# Antibody variants against a RelE/ParE family toxin

The target is a type II toxin-antitoxin system RelE/ParE family toxin from the DPANN group.

Target sequence: MGVYKLIFDEVMIKQLKKIGKKTDLKNIVSKMLDKIEALGPDAGDLLDSRLKIYEMKMMHPPLRLYYKIVESKKEAYVFEYEMKTSEGKQQRTIDYIRDKMKSSES

Starting antibody Fv, numbered sequentially along each chain: VH: QVQLVQSGAEVKKPGSSVKVSCKASGGSISDGNVNWVRQAPGQGLEWMGGIFTLLDKTNYAQKFQGRVTITADKSTSTAYMELSSLRSEDTAVYYCARVPGVYWYPVLGMDVWGQGTTVTVSS VL: QSVLTQPPSASGTPGQRVTISCSGSSSNIGRNYVNWYQQLPGTAPKLLIYDNNERPSGVPDRFSGSKSGTSASLAISGLQSEDEADYYCAAREGSTPYLVFGGGIKLTVL

Backbone model:
């Protein structure tokens, strides 16, 4: 199958600029991005079937990365990553991403 | 807008190394891909490798794997390409070029090119 | 030797429409976007077309790109003397980070 073109949300770009000298985090995020490019929807778990939003997980550290697939264009929009500190915080992140996508659909 | 200015021409002996610099002005290299493409006299373009500067992730063409090192210094907005174990067939013009910053790999076009650096390898 | 195949030369007269071809395989052009570069003598290449058919700002609309199957084409309508240059197609190879170029085609404007 073809590779997916990764497109970064402005939040993700700011996060990548801030990652700085955190070599372990850089390596983890790089591997996640490689997997998304190679596998697209198969790289993570489906969070929202209507909006085609997916989550990649790592347990140690408890990292979550969120992306969307636009299959017709072979594109993956990477929203952001975060350390999961609570279910409530994660849900607020997911809700914010959903709101962004509903706005851009207009 | 963004310009890429490369270091000057080099004359090298076989077996030595060369390091070419590529400085961004009017912008930064910190949010994009910098690629290196060479062109031997009378020949076509050949991709050597690149770096995604946000994560310092490098990729090299198989032909140059083990001989090429690409780096970036975000504080000076400068990328570097070092080619070792030089041979006469490495005589070429070496270009740096930028892919706009939102993409992980050089999957888009290179929209800004440096002026080129001539490297001559002779005994 | 180039992975993508282009004829070595083409020619046209001012005002004509010319089409420059680029042949690849299912692993490069067949699954990845095609970019085109113009190189005037003695200068660095310039991005002419990206993502198969998109024009950067400043490139006239008489330049157009297309892709079908494992082949891509660059069309130049209203040919002008300043279009005399070398033209290269480029694409990503497979799912790898590698870029491949065509061998280049010298366009002469008579």
């Amino acid at each position: 199958m073809g590779v997916y073109k990764l497109i970064f949300d402005e939040v993700m770009i700011k996060q990548l600029k801030k990652i700085g000298k955190k070599t372990d985090l850089k390596n983890i995020v790089s591997k996640m991005l490689d997997k998304i490019e190679a596998l697209g929807p198969d790289a993570g778990d489906l969070l929202d079937s209507r909006l085609k939003i997916y989550e990649m997980k790592m347990m140690h550290p408890p990292l979550r990365l969120y992306y969307k697939i636009v299959e017709s264009k072979k594109e993956a929009y990477v929203f952001e990553y975060e350390m999961k500190t609570s279910e409530g915080k994660q849900q607020r992140t997911i809700d914010y991403i959903r709101d962004k996508m509903k706005s851009s659909e207009s | 807008q963004v310009q890429l200015v490369q270091s000057g021409a080099e004359v090298k002996k076989p077996g030595s190394s060369v390091k070419v610099s590529c400085k961004a002005s009017g912008g930064s290299i910190s949010d994009g891909n910098v690629n290196w493409v060479r062109q031997a006299p009378g020949q076509g373009l050949e991709w050597m490798g690149g770096i995604f500067t946000l994560l310092d992730k490098t990729n090299y063409a198989q032909k140059f794997q083990g001989r090429v090192t690409i780096t970036a210094d975000k504080s000076t907005s400068t990328a570097y390409m070092e080619l070792s174990s030089l041979r006469s067939e490495d005589t070429a013009v070496y270009y740096c070029a930028r892919v706009p910053g939102v993409y992980w790999y050089p999957v888009l076009g290179m929209d800004v090119w440096g002026q080129g650096t001539t490297v001559t390898v002779s005994s | 030797q180039s992975v993508l195949t282009q004829p070595p030369s083409a020619s046209g007269t001012p005002g004509q429409r010319v089409t420059i071809s680029c042949s690849g395989s299912s692993s490069n052009i067949g699954r990845n976007y095609v970019n085109w570069y113009q190189q005037l003598p003695g200068t660095a290449p310039k991005l002419l077309i990206y993502d198969n058919n998109e024009r950067p700002s400043g490139v006239p609309d008489r330049f157009s790109g297309s892709k079908s199957g494992t082949s891509a084409s660059l069309a130049i309508s209203g040919l002008q003397s300043e279009d005399e240059a070398d033209y290269y197609c480029a694409a990503r190879e497979g799912s790898t980070p590698y870029l491949v170029f065509g061998g280049g085609i010298k366009l002469t404007v008579l």

All structures and outcomes here come from computation rather than measurement.

## Heavy-chain CDR-H2 and CDR-H3

The first variant combines heavy-chain L55Q and V102R. Leu55 lies against target Leu16, Ile19, Lys26 and Ser30, while Val102 shares a backbone hydrogen bond with target Phe8. With both replacements in place, predicted binding is worse than for the starting design, which remains the reference. No reliable pose emerges, so neither can be singled out.

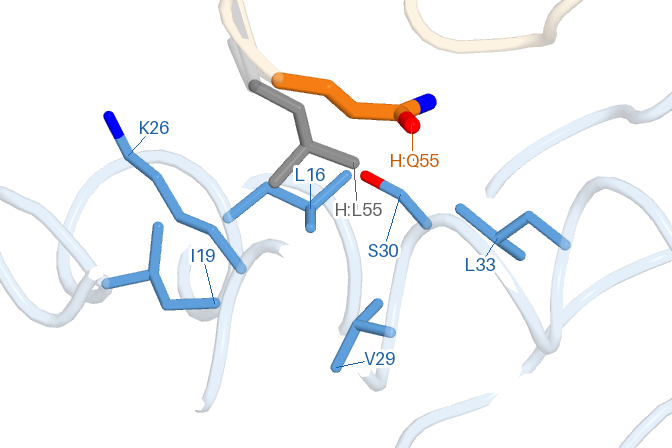
Heavy-chain L55Q overlaid on the reference pose near target Leu16, Ile19 and Lys26, with the old side chain gray, the new one orange and target residues blue. Throughout, dashed lines are the polar contacts of just the one model drawn; the text counts only contacts that most of the models share.

Heavy-chain L55Y alters the same leucine alone. It may render the antibody a less potent binder, the prediction suggests. The pose is uncertain, but this helical surface plausibly suits a compact aliphatic group better than a bulky phenol or a polar amide.

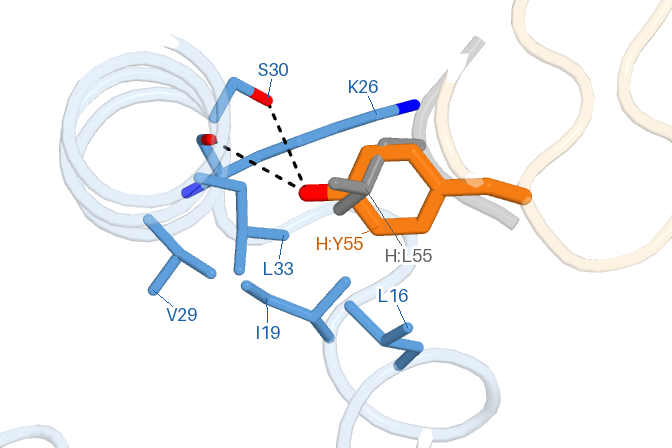
Heavy-chain L55Y beside target Leu16, Ile19, Lys26 and Ser30.

Next come heavy-chain Y103A and V107L, in CDR-H3. Tyr103 rests on target Lys5 and Ile7, and Val107 also meets that lysine. As far as predicted binding goes, the pair is detrimental. The complex cannot be placed with confidence; removing the ring from the target strand is a likely cost, though the leucine may contribute.

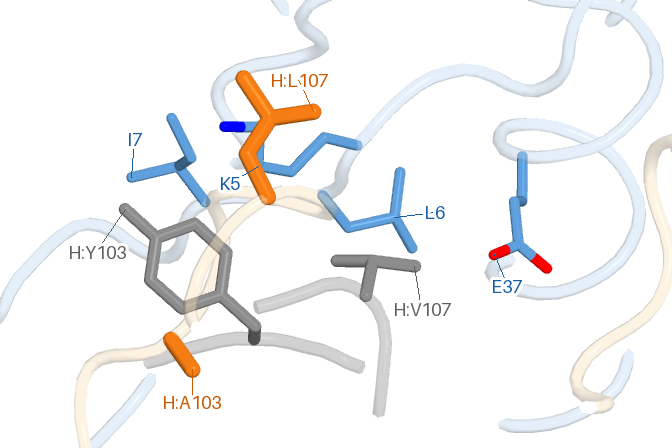
Heavy-chain Y103A and V107L overlaid on the reference pose near target Lys5, Ile7 and Glu37.

Heavy-chain K57N replaces a CDR-H2 lysine that forms a salt bridge with target Asp34. Applied to this antibody, it is predicted to harm binding. There is no dependable pose, but losing a positive charge opposite the aspartate is a reasonable explanation.

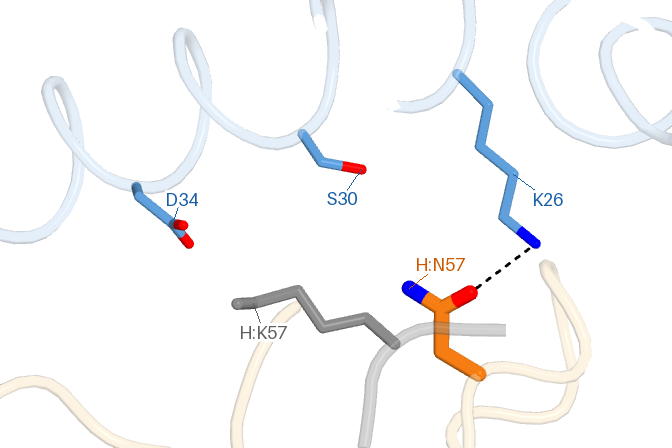
Heavy-chain K57N with target Lys26, Ser30 and Asp34.

## The target's acidic patch and N-terminal segment

Heavy-chain Y105R comes with light-chain Y33W. In CDR-H3, Tyr105 hydrogen-bonds to target Asp34 and leans on Glu37; in CDR-L1, Tyr33 contacts target Lys5 and hydrogen-bonds to the Lys73 backbone. The result is a computed improvement, and this variant becomes the reference.

Arg105 forms salt bridges with both acids, and Trp33 spreads over target Val3, Tyr4, Lys5 and Lys74. Light-chain Arg31 gains a backbone hydrogen bond to target Val3, while heavy-chain Asp56 and Lys57 lose their salt bridges. Charge complementarity, the broader ring or both could account for the gain.

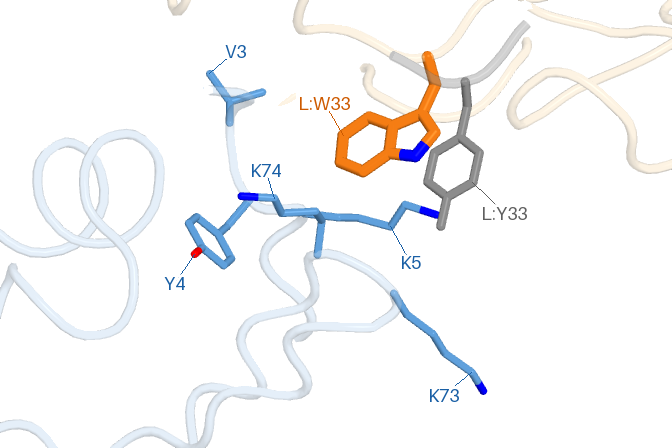
Light-chain Y33W among target Val3, Tyr4, Lys5, Lys73 and Lys74.

Heavy-chain F52I and R105K change the CDR-H2 ring touching target Phe8 and the arginine spanning the two acids. This variant is predicted to bind more loosely. Ile52 makes no lasting contact, and Lys105 reaches only target Asp34. Either shorter side chain may be responsible, and added backbone hydrogen bonds from CDR-H3 apparently do not compensate.

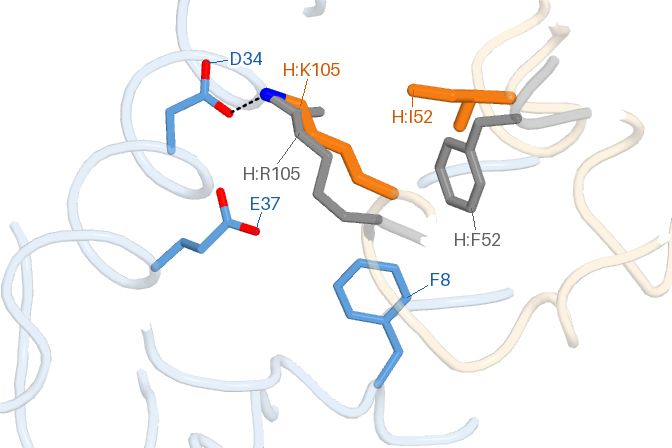
Heavy-chain R105K and F52I with target Phe8, Asp34 and Glu37.

Heavy-chain V107T replaces a valine that now only grazes target Lys5 and Glu37. With it in place, the modelled target is engaged about as well as by the reference, which is kept. Threonine has a similar shape and makes the same glancing contacts, which probably explains the tolerance.

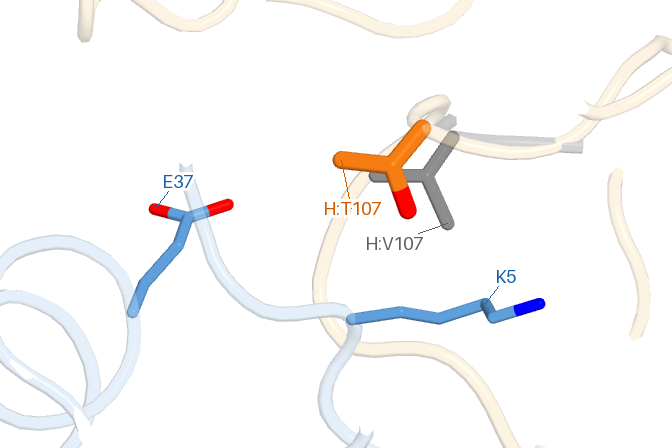
Heavy-chain V107T near target Lys5 and Glu37.

Light-chain N32F changes a CDR-L1 asparagine that just brushes target Val3. By the prediction, it makes the antibody a more potent binder, and it joins the reference. Phe32 settles against the valine, a hydrophobic contact that plausibly helps in this setting, even though heavy-chain Arg105 loses its bridge to target Glu37.

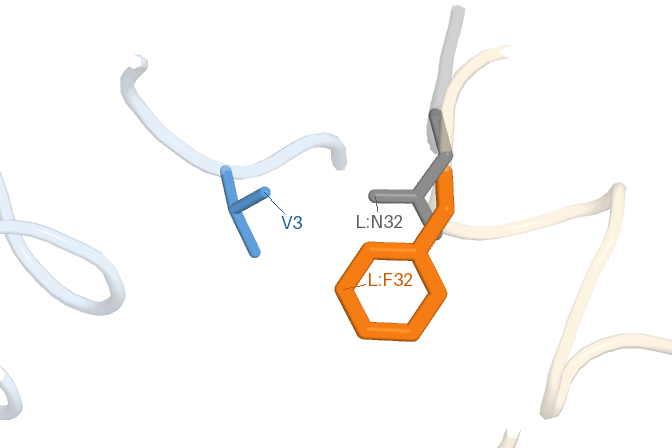
Light-chain N32F beside target Val3.

## The hydrophobic surface between strand and helices

Heavy-chain W104V replaces a CDR-H3 tryptophan that sits among target Leu6, Phe8, Ser30, Leu33 and Asp34 and hydrogen-bonds to the aspartate. For predicted binding, it is severely detrimental. No trustworthy pose remains. Valine presumably cannot span strand and helix as the indole does, and its side chain has no hydrogen-bond donor.

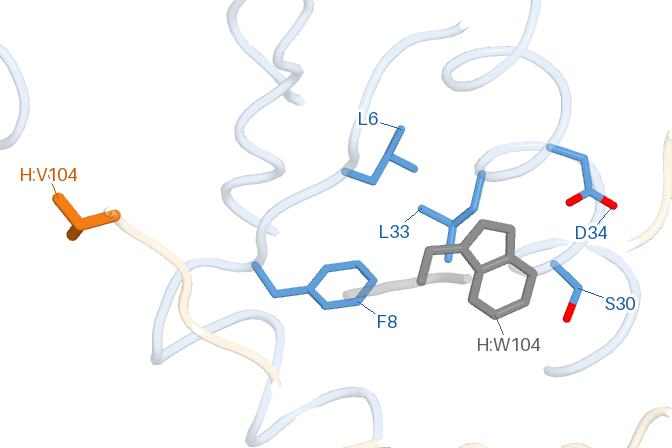
Heavy-chain W104V overlaid on the reference pose among target Leu6, Phe8, Ser30, Leu33 and Asp34.

Heavy-chain L54V shortens a CDR-H2 leucine lying along target Ile13, Leu16 and Lys17. It is predicted to be neutral and is not carried forward. Val54 gives up Ile13 but keeps the other contacts, which seem to suffice.

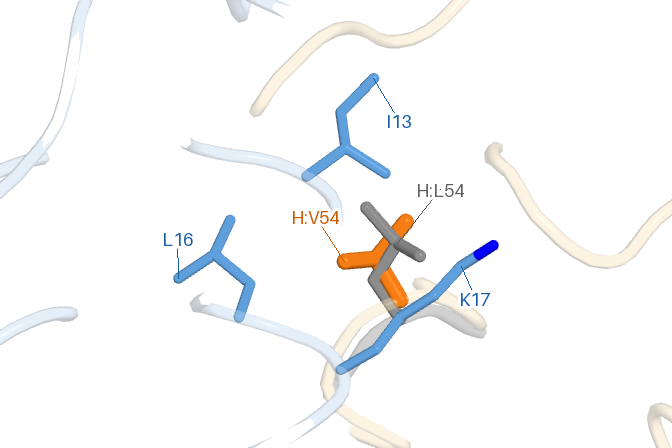
Heavy-chain L54V with target Ile13, Leu16 and Lys17.

## The loops around the target's first strand

Heavy-chain L108Y changes a CDR-H3 leucine with no persistent target contact. The outcome is a large computed improvement, and the variant becomes the reference. Tyr108 lies against target Lys5, probably because the longer aromatic side chain reaches a surface that leucine cannot.

Other heavy-chain contacts shift too. Asp56 and Arg105 regain salt bridges to target Lys26 and Glu37, respectively, and Val102 trades packing against target Phe8 for a backbone hydrogen bond. Some of the benefit may therefore be indirect.

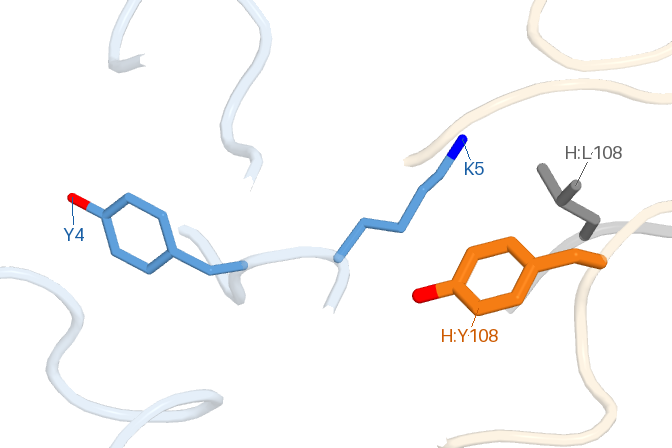
Heavy-chain L108Y beside target Tyr4 and Lys5.

Heavy-chain T58A, at a CDR-H2 position without stable target contact, is paired with light-chain F32N, which removes the ring from target Val3. Predicted binding is much like that of the reference, which stands. Ala58 also stays clear of the target, and Asn32 only skims the valine. Phe32 may matter less once heavy-chain Tyr108 is present, or the alanine may offset its loss; the contacts do not settle this.

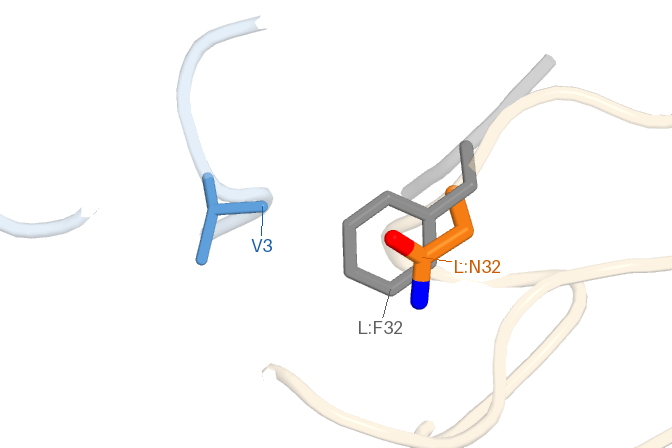
Light-chain F32N beside target Val3.

Heavy-chain V102W and R105H follow. Val102 touches target Ile13 and bonds to the Phe8 backbone, while Arg105 bridges target Asp34 and Glu37. With both in place, computed engagement is about equal, so the reference is unchanged. Trp102 keeps the backbone bond and packs against Phe8, while His105 offers a hydrogen bond to Glu37. Added packing may balance the lost salt bridges, or both changes may simply be tolerated.

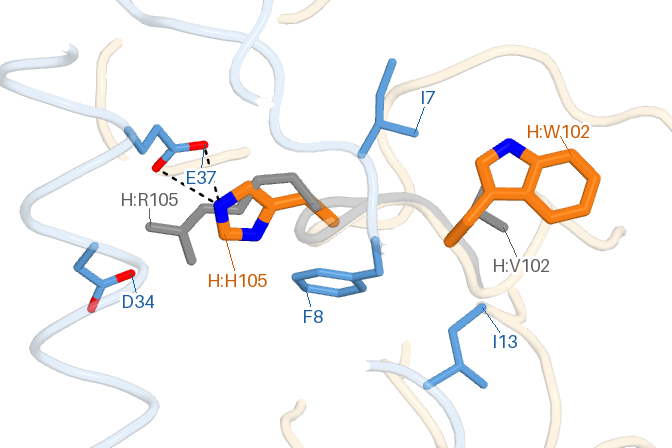
Heavy-chain V102W and R105H with target Phe8, Ile13, Asp34 and Glu37.

Heavy-chain P100N replaces a CDR-H3 proline that makes no regular contact with the target. It is expected to leave binding about equally potent, and is not kept. Asn100 finds no partner either. Heavy-chain Leu54 gains contact with target Ile13, while the Asp56 salt bridge and the backbone bonds of Val102 and Trp104, all heavy-chain, disappear. These shifts do not explain the even result.

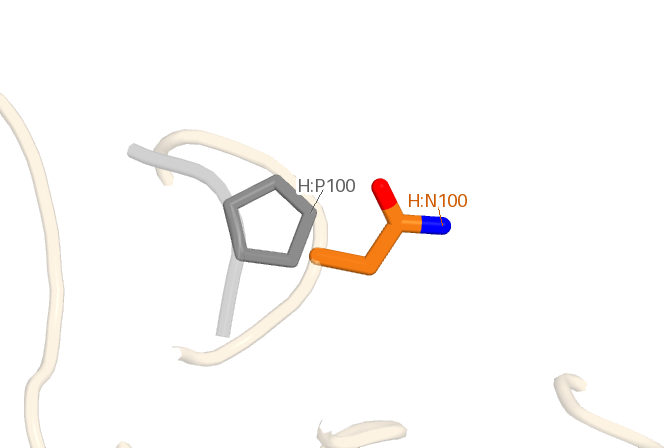
Heavy-chain P100N, with the reference overlaid on the variant's pose and no target residue near enough to draw.

Heavy-chain Y103R and light-chain W33F alter two rings that contact target Lys5; Tyr103 also covers target Ile7, and Trp33 target Lys74. As far as modelled binding goes, the pair is detrimental. Arg103 brings a positive charge close to Lys5, and Phe33 scarcely reaches that lysine. Repulsion and reduced packing are both plausible causes, and cannot be separated here.

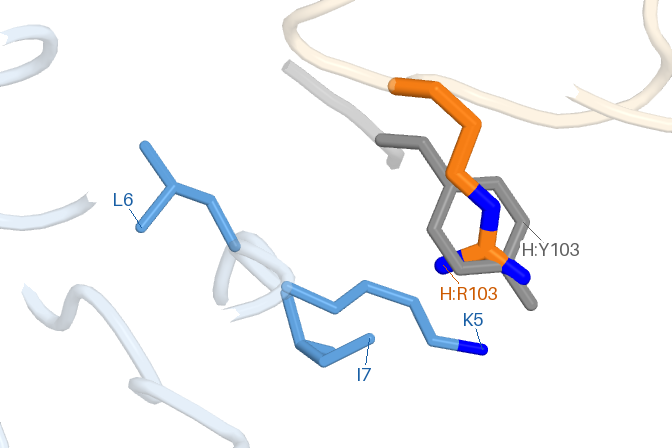
Heavy-chain Y103R near target Lys5, Leu6 and Ile7.

## The interface as a whole

The best design carries heavy-chain Y105R and L108Y with light-chain N32F and Y33W, and is predicted to bind far better than the start.

Its sequence: VH: QVQLVQSGAEVKKPGSSVKVSCKASGGSISDGNVNWVRQAPGQGLEWMGGIFTLLDKTNYAQKFQGRVTITADKSTSTAYMELSSLRSEDTAVYYCARVPGVYWRPVYGMDVWGQGTTVTVSS VL: QSVLTQPPSASGTPGQRVTISCSGSSSNIGRFWVNWYQQLPGTAPKLLIYDNNERPSGVPDRFSGSKSGTSASLAISGLQSEDEADYYCAAREGSTPYLVFGGGIKLTVL

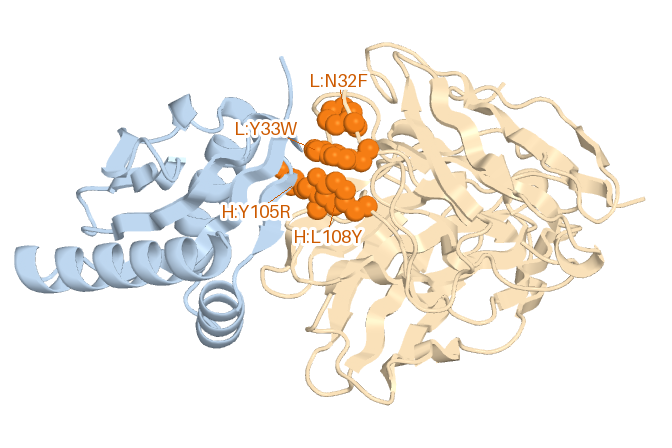
The final complex, with the target pale blue, the antibody pale orange and side chains that differ from the start as orange spheres.

The predictions favor a tryptophan at heavy-chain 104, lodged between the target's strand and helix, with the CDR-H3 backbone pairing to target Leu6 and Phe8. They also favor aromatic rings around target Lys5: most clearly heavy-chain Tyr108, along with heavy-chain Tyr103 and light-chain Trp33, while light-chain Asp51 supplies the countercharge.

Target Asp34 and Glu37 are well served by positive partners, namely heavy-chain Lys57 and Arg105 and light-chain Arg92. The surface around target Leu16 suits hydrophobic heavy-chain Phe52 and Leu55. Light-chain Phe32 on target Val3 can help, though perhaps not in every background, and heavy-chain positions 54, 100 and 107 accept the single replacements tried.

The changes to avoid, on these predictions, are a small residue at heavy-chain 104, a bulky ring at 55, loss of the charge at 57 and, probably, a positive side chain next to target Lys5.